Varying a nanobody against the ricin B-type lectin domain of the bovine secretory phospholipase A2 receptor

The starting design is a nanobody (VHH) with this sequence: QVQLVESGGGLVQAGGSLRLSCAASGRDFLILGMGWYRQAPGKQRELVAAITSGGRINYGDFVKGRFTISRGNAKNTVYLQMNSLSVEDTAVYYCAAVIINLGIPPGSPGPLRAYWGQGTQVTVSS

It sits against the ricin B-type lectin domain of the secretory phospholipase A2 receptor from Bos taurus: KGIFIIQSENLEKCIQASKSTLTLENCKPPNKYMLWKWVSNHRLFNIGGSGCLGLNVSSPEQPLSIYECDSTHVSLKW

Residues are numbered sequentially along each chain, without an antibody numbering scheme. The binder's long CDR3 spreads over target leucines, including L22, L24, L55 and L64. CDR2 meets target W38, H42 and W78, CDR1 touches target I15, and framework residues extend the interface.

Nothing here is measured in a lab: the structures are predicted, and each effect is judged by how the predicting model scores the interface. Each round makes one substitution in the template, meaning the best binder so far.

What happens with L112->Y in CDR3? The calculation disfavors it. The leucine rests on target L22 and L64 and forms backbone hydrogen bonds with both, whereas the tyrosine variant cannot be placed reliably. A larger ring with a polar tip may fit poorly among these leucines. The template keeps L112.

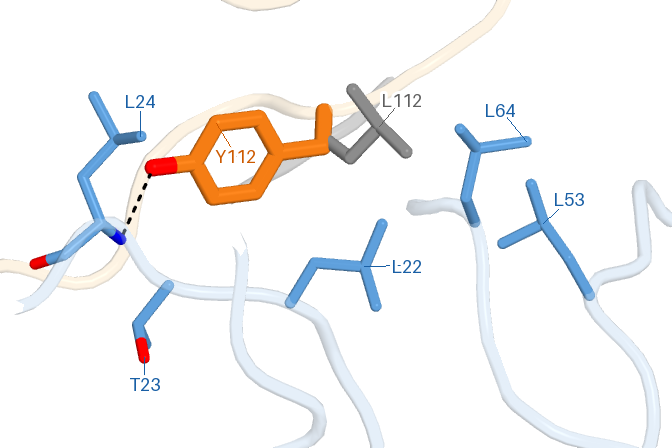
L112->Y is shown near target L22, L24, L53 and L64, with the old side chain gray, the new one orange and target residues blue. Dashes in these pictures mark polar contacts in a single prediction; a bond that most other predictions lack is treated as absent in the text.

How does A114->F, near the end of CDR3, fare? It is predicted to be harmless, with no real gain. Alanine contacts target L55, and phenylalanine reaches target P60 as well. The binder adopts a different pose, however, so this does not show that the original arrangement has room for a ring. Alanine stays.

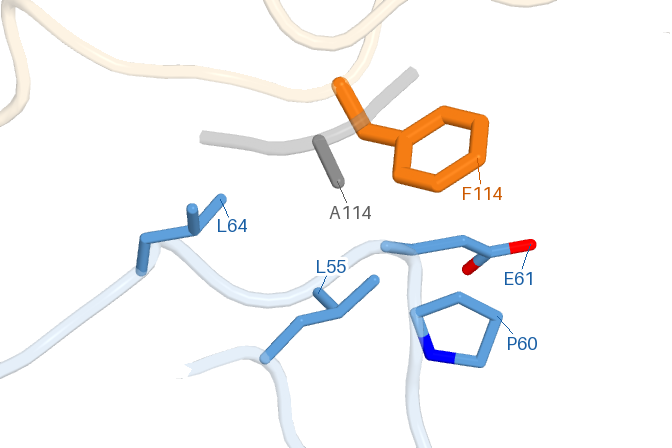
A114->F is shown with target L55, P60, E61 and L64.

What does P109->L do in CDR3? The variant is inferior by the score and is dropped. Proline lies against target L24, and with leucine the model is unsure where the binder sits. Both side chains are nonpolar, so the loss may come from removing proline's restraint on the loop.

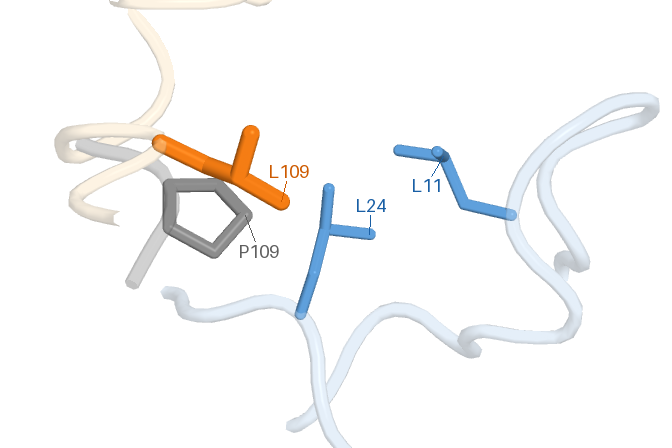
P109->L is shown with target L11 and L24.

What follows from R113->V, also in CDR3? It is computed to be unfavorable. Arginine hydrogen bonds to the backbone of target E61 and leans on target P63, while valine yields no dependable arrangement. Its short, nonpolar side chain cannot supply such a bond, which may explain the result. Arginine is retained.

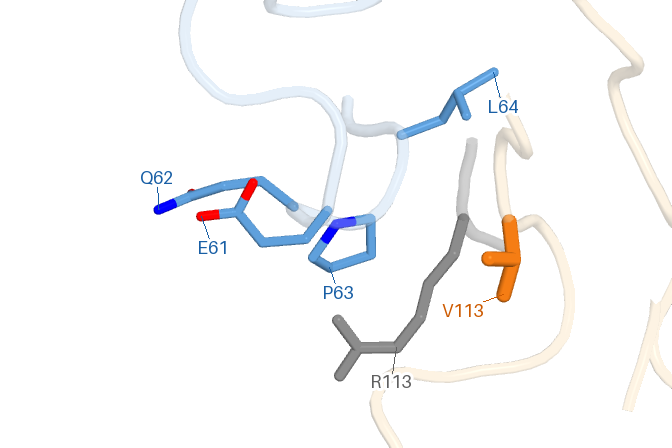
R113->V is shown with target E61, Q62, P63 and L64.

Does I57->T in CDR2 matter? The calculation is essentially indifferent. Isoleucine and threonine both only graze target H42, suggesting that the interface depends little on this side chain. The template is unchanged.

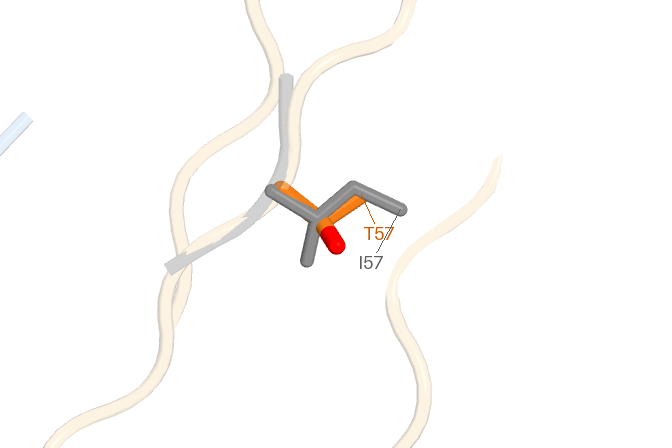
I57->T is shown with no target residue near enough to draw.

What about L102->M in CDR3? The two designs are about level by the score. Leucine contacts target L11, but the methionine variant's placement is uncertain, so the contacts cannot explain the tie. Leucine stays.

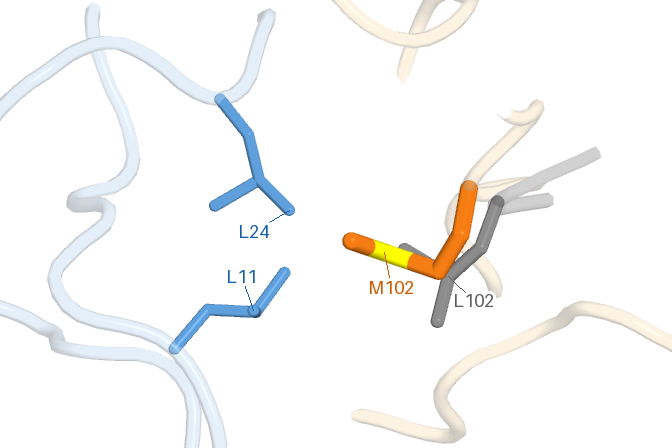
L102->M is shown with target L11 and L24.

How does the design respond to L30->S in CDR1? This substitution is favored by the calculation and enters the template. Leucine only brushes target S8 and L24, and serine only brushes target E9, but the binder shifts. Binder L32 gains contact with target I6, and binder Y37 and G107 hydrogen bond to the backbones of target K77 and L24, respectively. In exchange, binder P111 leaves target T21 and P63, and binder L112 loses its backbone bond to target L22. The benefit probably comes from this resettling, with a small polar residue replacing a leucine that has little to pack against.

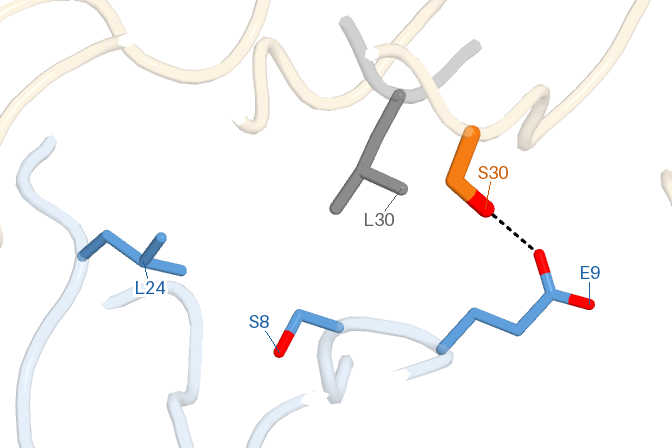
L30->S is shown with target S8, E9 and L24.

What is the effect of V98->I in CDR3? It is computed to be neutral and is not adopted. Either side chain lies against target L64 and W78. Elsewhere, binder K75 gains a salt bridge to target E9 while binder W116 loses contact with target L55, changes that may offset each other.

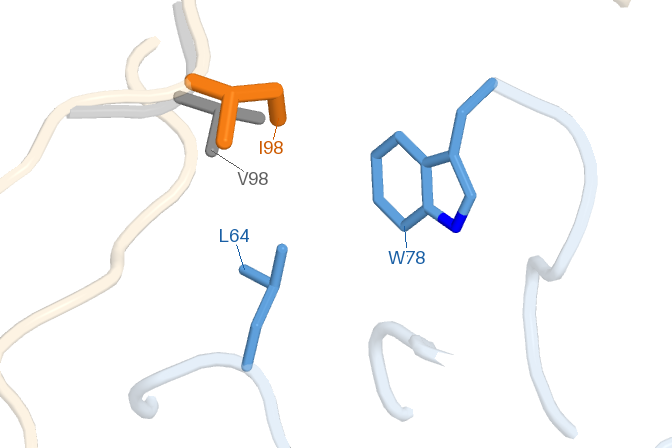
V98->I is shown with target L64 and W78.

Where does A114->G lead? It is predicted to be harmful. In this template the alanine makes only marginal contact with target L55 and L64, yet glycine leaves the complex poorly defined. Added backbone flexibility may unsettle the base of CDR3. Alanine remains.

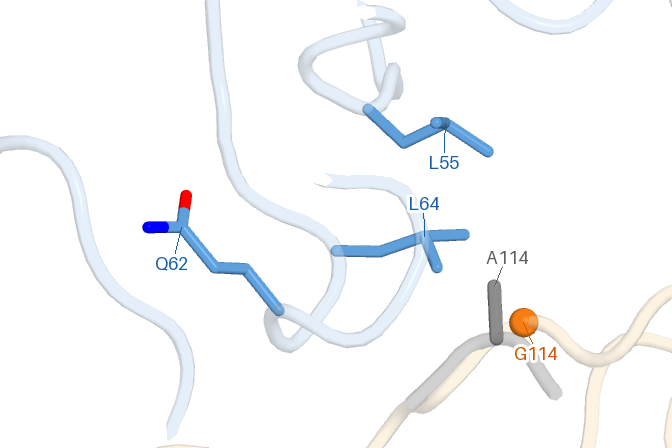
A114->G is shown with target L55, Q62 and L64.

And A114->L? The calculation strongly disfavors it, and it is discarded. Alanine's light touch on target L55 and L64 gives way to a complex the model cannot settle. Leucine might seem to match these neighbors, but it may crowd them in this pose. The larger phenylalanine is tolerated on the earlier template, though in a different pose.

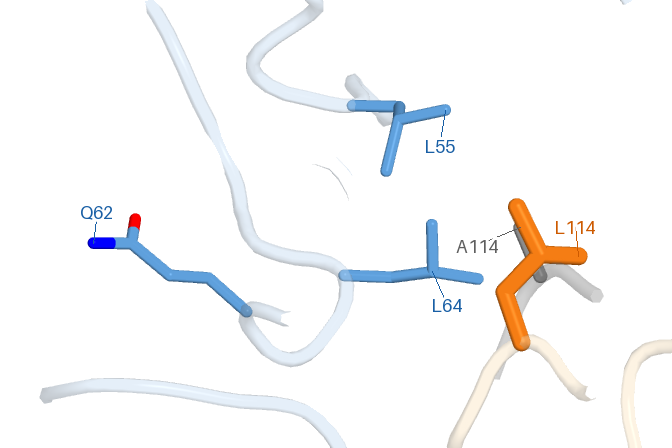
A114->L is shown with target L55, Q62 and L64.

How does A114->P compare? It is inferior to the template by the score and is set aside. Proline packs more fully against target L55 and L64, and the framework gains contacts, including a salt bridge from binder D61 to target K77. However, binder L32 loses target I6, binder V98 loses target W78, and binder Y37 loses its bond to the backbone of target K77. Closer local packing seems to cost fit elsewhere.

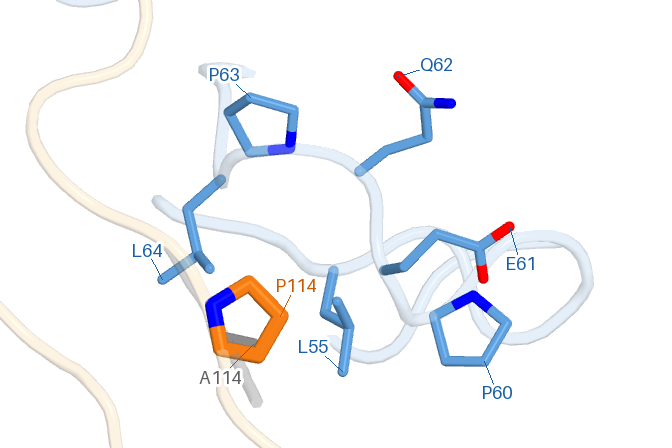
A114->P is shown with target L55, P60, P63 and L64.

What does L112->R bring? It is computed to be highly unfavorable. By now the leucine nestles among target I15, L22, L53 and L64, with a backbone bond to the last of these. Arginine gives no trustworthy placement, plausibly because this greasy pocket offers its charge no partner. Leucine is kept.

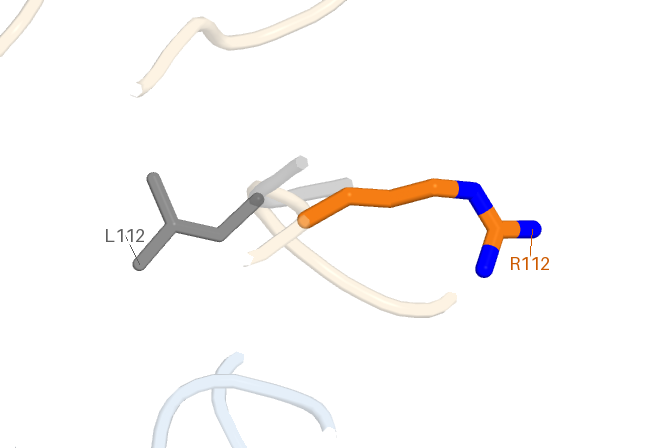
L112->R is shown with the old binder laid onto the new pose and no target residue near enough to draw.

What comes of G33->Y in CDR1? It is predicted to be slightly helpful and is carried forward. Glycine has no consistent contact with the target, whereas tyrosine reaches target W78. Covering that broad ring probably helps, though binder L112 gives up its packing against target L64, which may limit the gain.

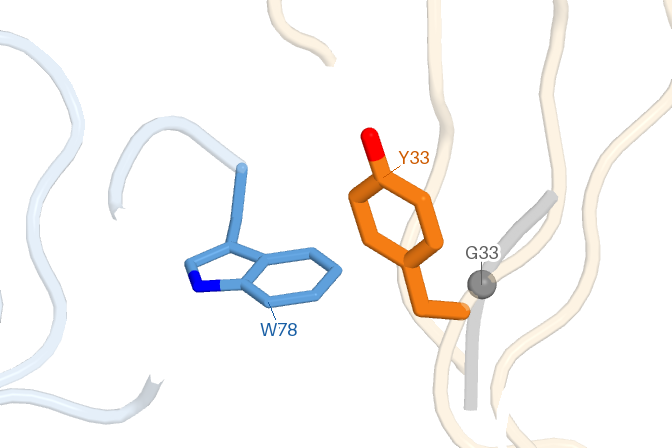
G33->Y is shown with target W78.

How does V98->I behave on this template? It scores about the same as valine, which stays. Both residues contact target L64 and W78. Binder S30 and Y33 gain hydrogen bonds to the backbones of target E9 and W78, respectively, and binder K75 meets target E9, but these additions bring no clear computed advantage.

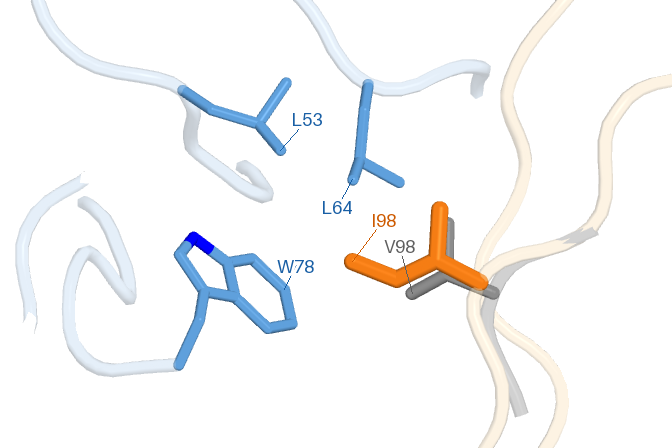
V98->I is shown with target L53, L64 and W78.

What happens with P111->N in CDR3? The variant is far inferior by the score. In the template, proline lies across target I15, L22, T23 and L24, and with asparagine no convincing complex emerges. A polar, more flexible residue probably sacrifices both nonpolar packing and loop shape. Proline is retained.

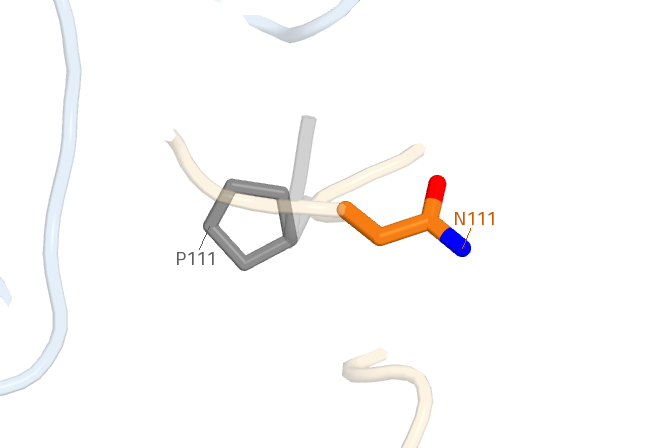
P111->N is shown with the old binder overlaid on the new pose and no target residue within drawing range.

What does Y33->L do in CDR1? It is strongly favored by the calculation, so leucine replaces tyrosine in the template. Both side chains contact target W78, and the contacts alone do not explain so large a difference. Leucine may fit the tryptophan more snugly, offering the nonpolar surface that glycine lacks without tyrosine's length and hydroxyl group.

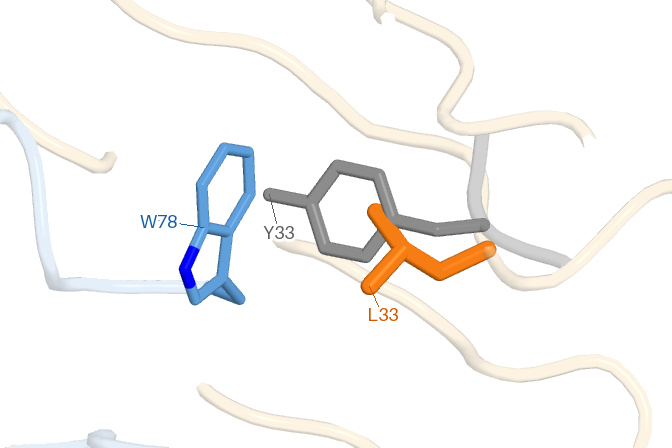
Y33->L is shown with target W78.

How does I100->T in CDR3 turn out? It is computed to be favorable and joins the template. Threonine keeps isoleucine's contact with target L24. Elsewhere, binder S30 gains a hydrogen bond to target N10, binder S53 meets target E9, and binder R71 forms a salt bridge with that same glutamate. The smaller, more polar side chain may let the binder settle against this polar loop.

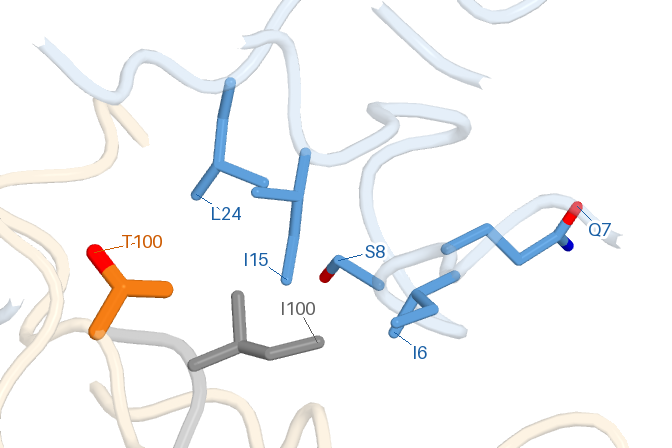
I100->T is shown with target I6, Q7, S8, I15 and L24.

What does A114->P do in this setting? It is predicted to be very harmful, and alanine stays. Proline again turns a glancing contact with target L55 and L64 into fuller packing, and binder L33, T52 and L102 gain contacts with target W38, I6 and N10, respectively. Yet binder S30 loses its bond to target N10, binder S53 leaves target E9, and binder P109 leaves target L24. Proline's constrained backbone may redirect CDR3 and disturb these distant contacts.

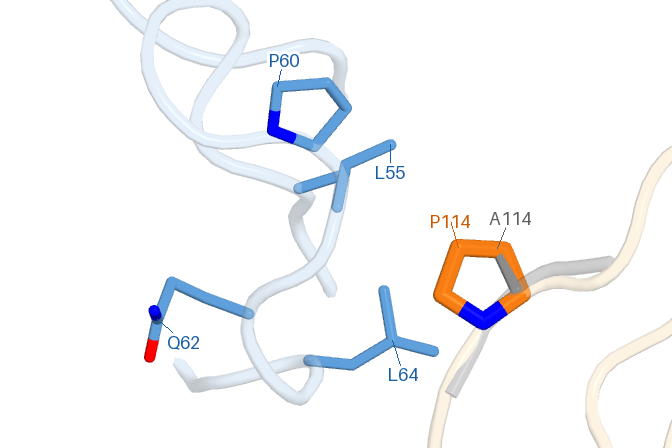
A114->P is shown with target L55, P60, Q62 and L64.

The best design overall carries L30->S, G33->L (by way of tyrosine) and I100->T. It is far superior to the start by the score, and its interface is predicted with confidence. Its sequence is: QVQLVESGGGLVQAGGSLRLSCAASGRDFSILLMGWYRQAPGKQRELVAAITSGGRINYGDFVKGRFTISRGNAKNTVYLQMNSLSVEDTAVYYCAAVITNLGIPPGSPGPLRAYWGQGTQVTVSS

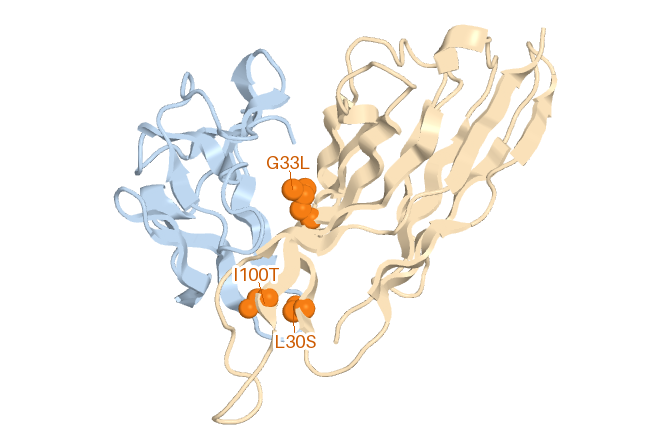
The whole final complex is shown with the target pale blue, the binder pale orange and the side chains that differ from the start as orange spheres.

Against this target, the predictions favor a well-shaped CDR3 laid over the nonpolar surface formed by target I15, L22, L24 and L64. Binder L112 sits at its center and adds a backbone hydrogen bond to target L64. Around it, the calculation prefers prolines at binder positions 109 and 111, and an arginine at 113 that reaches the backbone of target E61. Target W78 offers a second nonpolar site, best met by leucine among the residues tried at binder position 33, with either valine or isoleucine at binder position 98.

Small polar side chains are favored at binder positions 30 and 100. With serine and threonine there, the modelled binder engages target E9 through its R71 and target N10 through its S30. Binder N58, Y59 and D61 also hydrogen bond to target H42, though no round tests them. The substitutions tried at binder positions 57 and 102 make little difference.

The predictions argue against tyrosine or arginine at binder position 112, against giving up the prolines at 109 and 111, and against shortening binder R113 to valine. Binder position 114 is best left as alanine, since glycine, leucine and proline are disfavored and phenylalanine brings no gain. Extra contact at one residue is a poor guide by itself, and the favored designs appear to be those in which the whole interface fits together.